# Side-chain preferences of a minibinder against a DUF2325 protein

A methionine on a β-strand marks the binding site on this bacterial DUF2325 domain-containing protein. The strand offers backbone groups for hydrogen bonding, while a nearby helix and the loop after it present a series of arginines. The target thus combines nonpolar surface with a strongly positive flank.

Target sequence: MQISLIGGLDRLQRHYREEAQKLGIELRVYNTAETNLAAKVSHCQAVLLLTGKISHRARREVMKVARAQRIPVSMSHQCGVCAVRDCLNCLQQQGATRS

Starting binder, 94 residues: SNFFFITTVDAFKLDQLLKRTIKEAVKNGASEKDIKILLAIYYFYRGPDEDDPEIARIFTKYYGDKPIGYSDEEIDKMIDKFFKENPEEIKKIQ

Modelled complex:
């Protein structure tokens, strides 16, 4: 399952990836300064949006793609590793149910 | 448990819900403050492309050329309140 994580704390990106790896999730992590988010997020299976640490522009660009491509979005204002783990678990459970 | 935000939603259905909520608030005579809050939440999720002419008119009426003017923390609190106050609508878009 490929999930795009947008925002969060730069110093925690390695920890985010470690939690995803434990769950068998292919996680792509983008901070709020990332350019061309529409292309980078396209065709992922879900988005995790860390709203407490994201620019308005990055959020809008990601939501536009998710809206157009019907990509599920999970949102968290908390950026801690535990919060991300909980969101990834929720997304994986929903991703296991199909069609 | 500490979560208004661990909710996975269909972004298209969320857009439809917010547009409907704004239009109903205007029709039902909601306060200027309440309508401005709904518009701020809508722009948090929508982005720059406005394809609903009624929403564009409402936005122009209440904001004109002014910036929305809420901080990220204020927006987050308003979104949390919206989700908590509309639990049945949020279930429909999960």
């Amino acid at each position: 399952m490929q999930i795009s994580l947008i925002g969060g704390l730069d110093r925690l990106q390695r920890h985010y990836r470690e939690e995803a790896q434990k769950l068998g999730i292919e996680l792509r992590v983008y901070n709020t300064a990332e350019t061309n988010l529409a292309a980078k997020v396209s065709h992922c299976q879900a988005v995790l949006l860390l709203t407490g640490k994201i620019s308005h522009r990055a959020r809008r660009e990601v939501m536009k793609v998710a809206r157009a491509q019907r990509i599920p979005v999970s949102m968290s204002h908390q950026c801690g590793v535990c919060a991300v783990r909980d969101c990834l678990n929720c997304l994986q459970q929903q991703g296991a149910t199909r069609s | 448990s500490n979560f208004f935000f661990i909710t996975t939603v269909d972004a298209f259905k969320l857009d439809q819900l917010l547009k409907r909520t704004i239009k109903e608030a205007v029709k039902n005579g909601a306060s200027e403050k309440d309508i401005k809050i709904l518009l701020a939440i809508y722009y948090f999720y929508r982005g720059p492309d406005e394809d609903d002419p009624e929403i564009a008119r409402i936005f122009t009426k209440y904001y004109g050329d002014k910036p929305i003017g809420y901080s990220d923390e204020e927006i987050d609190k308003m979104i949390d309140k919206f989700f908590k106050e509309n639990p049945e609508e949020i279930k429909k878009i999960q």

Each candidate is made from, and compared with, the best design so far, called the reference. All structures and changes in binding described here are predictions, not measurements.

## The N-terminal loop

The substitution I6G is predicted to boost binding greatly. In the starting binder, I6 lies in a loop and rests against the target's C87 and C90. Glycine gives up that packing and forms a backbone-to-backbone hydrogen bond with M75, the target's strand methionine. Binder F4 also comes to lie on M75, while binder F83 leaves it and binder Y45 leaves target M63. Removing the branched side chain probably lets the loop approach the strand and extend the pairing already present between binder V9 and target V73. This candidate becomes the reference.

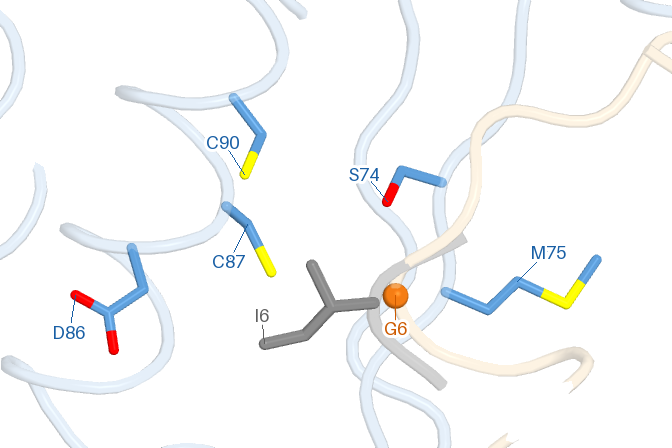
I6G near target S74, M75, D86, C87 and C90, with the old side chain in gray, the new residue in orange and target residues in blue. Each close-up shows one of several predicted models, with close polar atoms joined by dashes; the description keeps to bonds found in a majority of the models.

With D10N, the candidate is expected to be a much weaker binder. D10, at the end of the same loop, forms a salt bridge with target R70, whereas asparagine holds no lasting contact. Binder K13 no longer sits close to the like charge of R70, but this does not compensate. Because aspartate and asparagine are nearly the same size, the missing negative charge is the likely cause. D10 is kept.

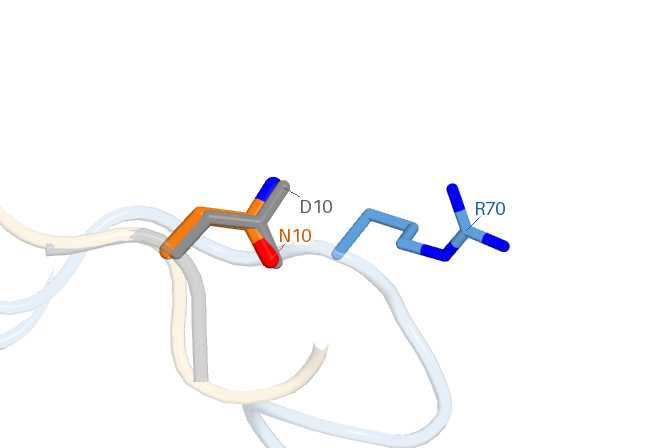
D10N beside target R70.

T7L is expected to reduce affinity. Binder T7 only grazes target V73, S74 and M75, and leucine is just as loosely engaged, brushing V73 and S74. The larger changes are next door: binder F5 shifts from M75 toward target A83, D86 and C87, and G6 loses its backbone bond to M75. Leucine appears to disturb the alignment of the loop with the strand, so threonine stays.

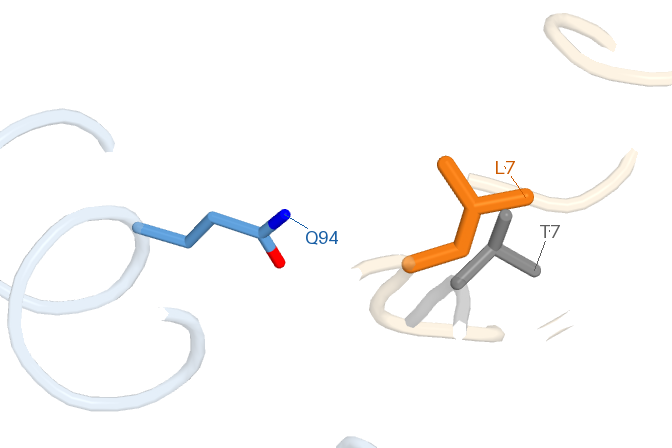
T7L with the target's Q94.

## Helix 2 and the target's methionines

Y45F, which removes a hydroxyl from the binder's second helix, is expected to enhance affinity. In the reference, the tyrosine hydrogen-bonds to target R59 and lies against R59 and M75. Phenylalanine instead sits against target M63 and M75, with a backbone hydrogen bond to R67. Further backbone hydrogen bonds link binder T7 to target S74, and binder Y43 and R46 to target R60. A wholly nonpolar ring plausibly suits the flexible, hydrophobic methionines better. The reference now carries I6G and Y45F.

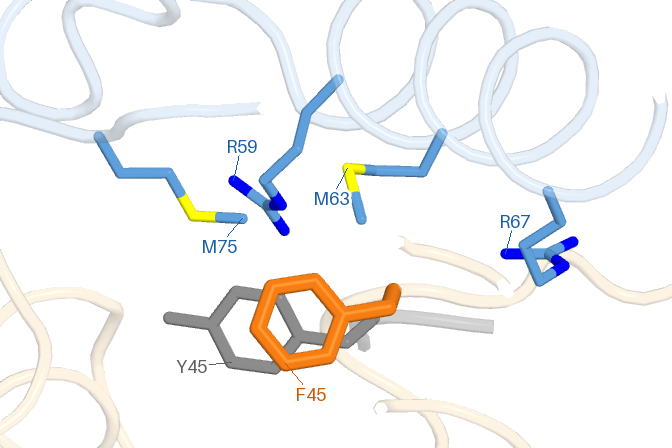
Y45F among target R59, M63, R67 and M75.

## The C-terminus and the arginine-rich flank

Q94K, at the binder's C-terminus, leaves predicted binding essentially unchanged. Glutamine scarcely reaches target R98, while lysine makes a backbone hydrogen bond with it. A bond at a mobile chain end may be worth little, and the substitution is not retained.

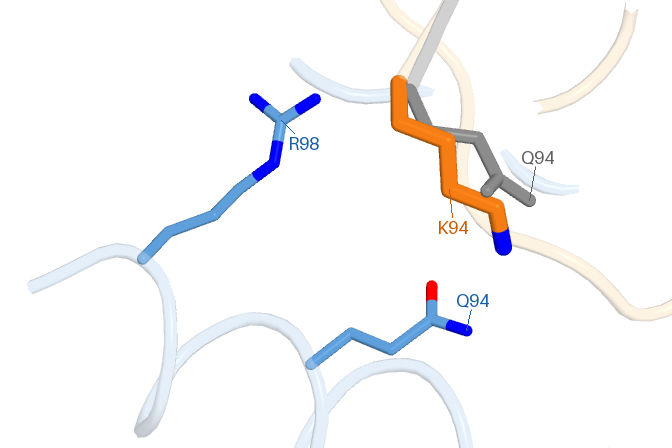
Binder Q94K near the target's Q94 and R98.

In helix 1, F12L is expected to have little effect on affinity. Binder F12 lies across target R67 and R70, and the smaller leucine keeps only the contact with R70. Packing on R67 from this position therefore seems dispensable. The reference keeps F12.

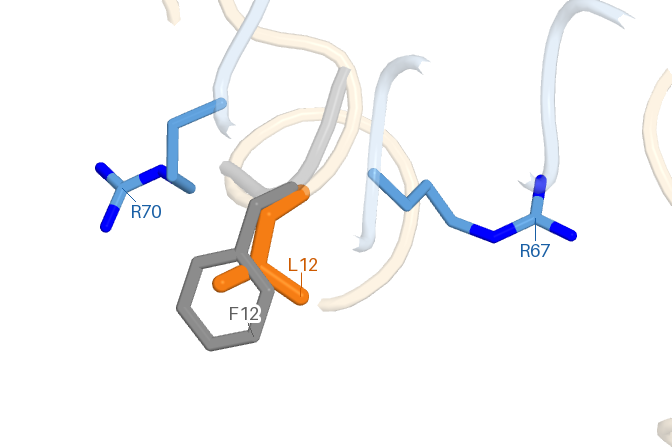
F12L alongside target R67 and R70.

The same exchange in helix 2, F44L, is predicted to diminish binding. Binder F44 rests on target R59 and makes a backbone hydrogen bond with it, and leucine preserves only the packing. Its neighbors rearrange: binder Y43 meets target R60, F45 meets R59, and D76 forms a salt bridge with R59, while binder F12 loses R67 and R46 loses its bond to R60. The broad ring may hold the arginine in a more favorable position than leucine can. F44 remains.

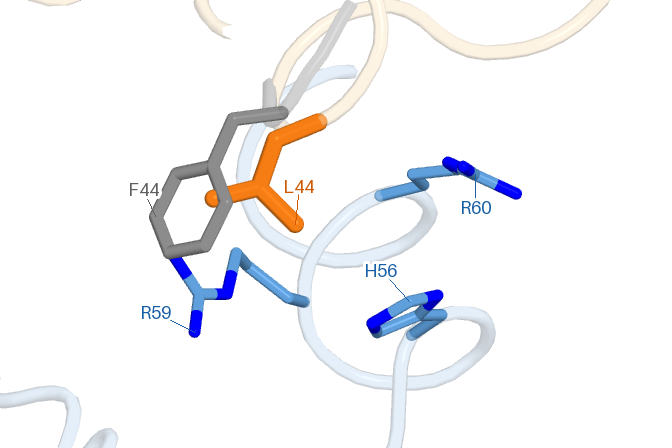
F44L with target H56, R59 and R60.

## Helix 4 and the edges of the site

Together, D72E and D76P are predicted to leave binding about where it is. Both lie in the binder's helix 4. E72 reproduces the aspartate's hydrogen bond and packing with target H56 and its salt bridge with R59. P76 still touches target H77 but loses the hydrogen bond to it. Elsewhere, binder Y43 and D49 gain packing on target R60 and K64, respectively, as F12 releases R67 and R46 releases R60. The main interactions survive, which may explain the tolerance, and neither substitution is carried forward.

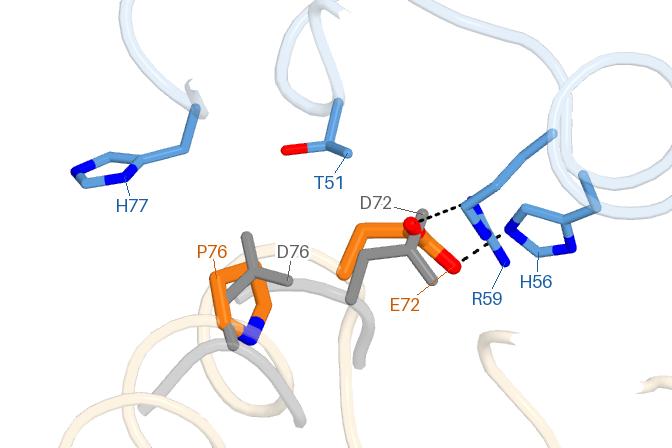
D72E and D76P facing target T51, H56, R59 and H77.

The Q94F candidate is expected to be a weaker binder and is set aside. Like lysine, the terminal phenylalanine gains a backbone hydrogen bond with target R98. However, binder F45 and R46 lose their backbone bonds to target R67 and R60, and binder D72 loses its salt bridge with R59. The local contacts do not explain how these distant changes arise.

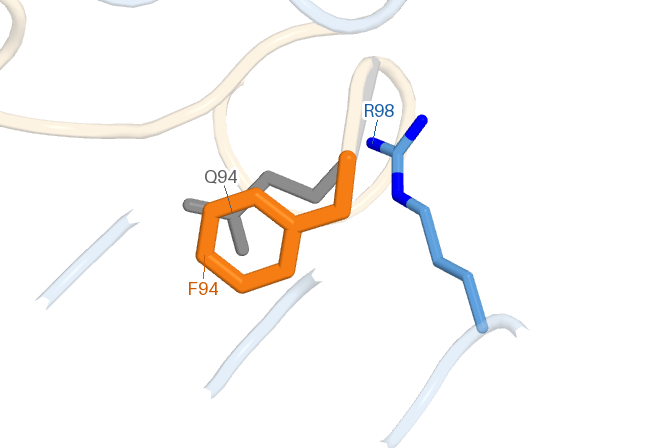
Binder Q94F next to target R98.

No appreciable change in affinity is predicted for D76G. Glycine gives up the aspartate's hydrogen bond and packing with target H77, and binder R46 loses its bond to target R60. As the proline variant also suggests, aspartate seems to contribute little here despite its contacts. The reference is unchanged.

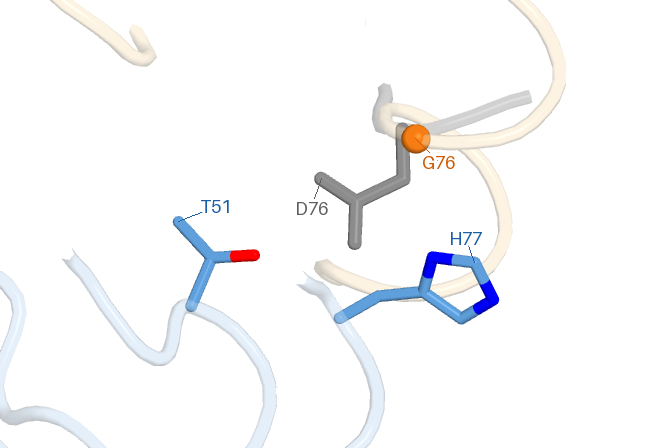
D76G near target T51 and H77.

A11L, in helix 1, is expected to bind about as well as the reference. Binder A11 fits against target A66 and R67, whereas leucine reaches M63, R67 and V73. Binder F44 also gains M63, but F12 loses R67 and R46 loses R60. The added nonpolar contact may simply balance what is displaced, and alanine is kept.

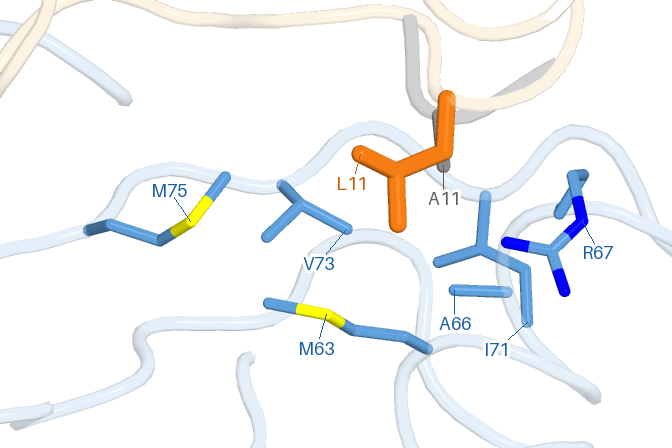
A11L among target M63, A66, R67, I71, V73 and M75.

## The loop after helix 2 and the surroundings of target R67

The combination of P48G and D76H is predicted to boost binding. In the loop after helix 2, binder P48 has no stable contact, and glycine only skims target R60. Its neighbor D49, however, gains packing on target R60 and K64 and a salt bridge with R67. In helix 4, H76 stays against target H77 and trades the hydrogen bond there for a hydrogen bond and packing with T51. The backbone bonds of binder Y43, F45 and R46 to the target's arginines disappear.

A more flexible loop may help D49 reach the positive flank, and histidine may fit better between T51 and H77. Neither substitution is tested alone, so the credit cannot be divided. Both join I6G and Y45F in the reference.

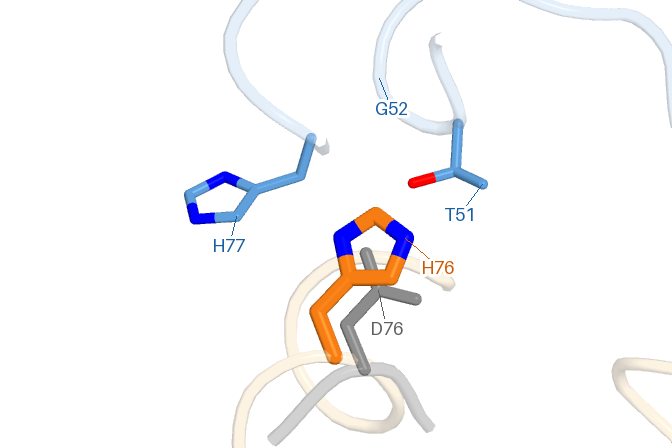
D76H with target T51, G52 and H77.

D15E is expected to reduce affinity sharply. In helix 1, binder D15 lies against target R67, and the longer glutamate adds a salt bridge to it. At the same time, binder D49 loses its own bridge to R67 and its packing on R60, and binder R46 comes away from R67. Glutamate probably competes for an arginine that already supports the loop, so an attractive new ion pair can cost more than it brings. D15 stays.

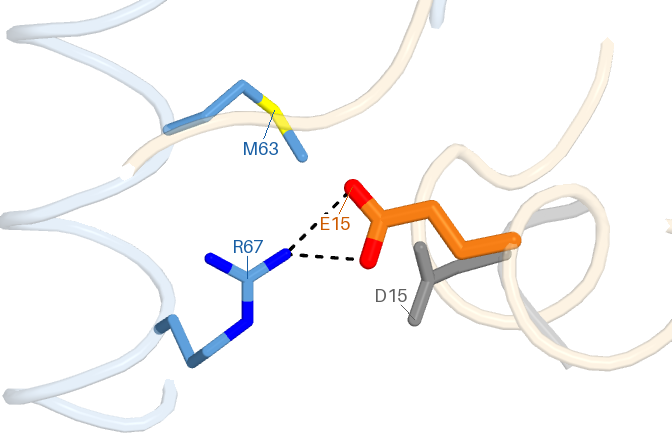
D15E near target M63 and R67, with the old binder laid onto the new pose.

## The C-terminus and the surroundings of target R59

Predicted affinity holds steady with Q94D. The binder's terminal aspartate turns a glancing contact with target R98 into a salt bridge. Such a peripheral pair is probably well screened by water, and the substitution is not adopted.

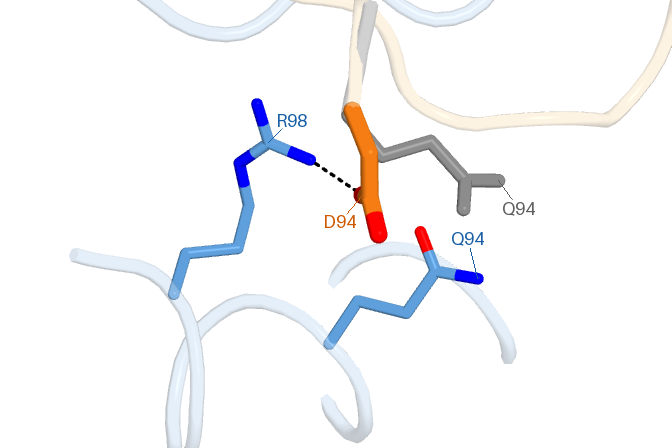
Binder Q94D with the target's Q94 and R98.

Q94E is likewise expected neither to enhance nor to reduce affinity. Glutamate makes no persistent contact with the target, yet fares like aspartate, which supports the view that engaging R98 matters little. The binder keeps its glutamine.

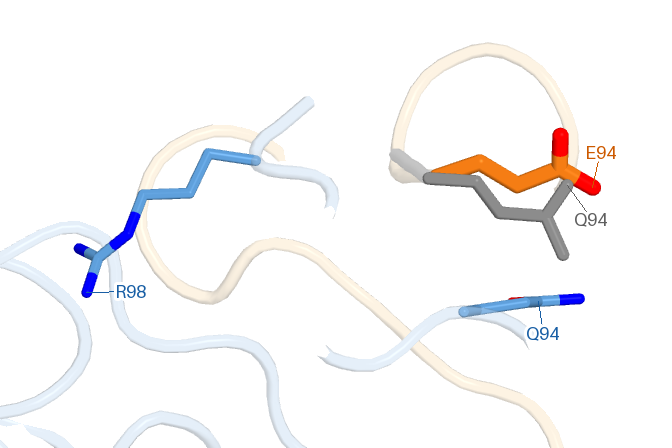
Binder Q94E with the target's Q94 and R98.

Pairing F44H with D72N is predicted to diminish binding. Binder H44 keeps the packing and backbone bond with target R59 and adds another hydrogen bond there, but loses the phenylalanine's contact with T51. Binder N72 bonds to the backbone of T51, giving up target H56 and the salt bridge with R59. Meanwhile, binder D49 exchanges its bridge to R67 for one to R60, F5 leaves target S76, and H76 loses its hydrogen bond to T51. The more polar ring, the lost charge or both could be responsible, and neither substitution is kept.

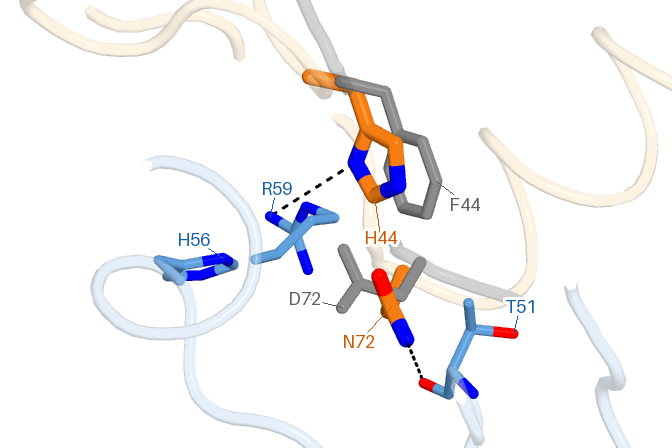
F44H and D72N around target T51, H56 and R59.

## The interface as a whole

The best design overall carries I6G, Y45F, P48G and D76H. It is expected to be a much stronger binder than the starting design, and its interface is predicted with confidence.

Final sequence: SNFFFGTTVDAFKLDQLLKRTIKEAVKNGASEKDIKILLAIYYFFRGGDEDDPEIARIFTKYYGDKPIGYSDEEIHKMIDKFFKENPEEIKKIQ

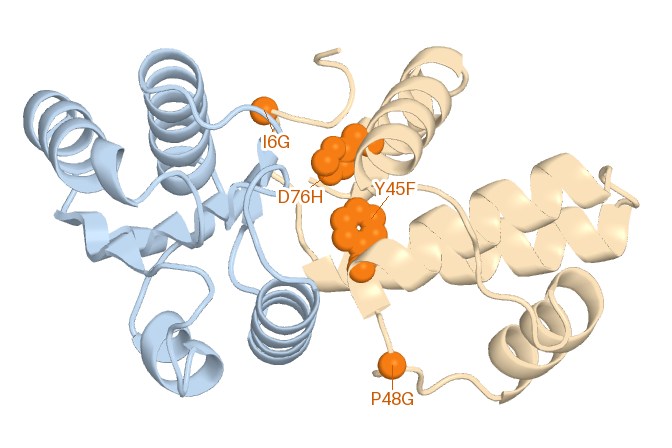
The final complex, with the target in pale blue, the binder in pale orange and side chains that differ from the start as orange spheres.

The predictions favor a binder that pairs its backbone with the target's strand, through G6 to M75 and V9 to V73, with threonine rather than leucine at position 7. Nonpolar rings cover the adjoining surface: binder F4, F5 and F45 gather on M75, and F45 also reaches M63. Phenylalanine is preferred to tyrosine at position 45 and to leucine at position 44.

Along the positive flank, the predictions favor well-placed acids: binder D10 against target R70, D49 against K64 and R67, and probably an acid at position 72 against R59. Glycine at 48 and histidine at 76 are favored as a pair. Binder positions 11 and 12 tolerate leucine, and position 94 accepts either charge but fares worse with phenylalanine. The changes most to be avoided are neutralizing D10 and lengthening D15 to glutamate, since in these models the target's arginines reward the position of a negative charge as much as its presence.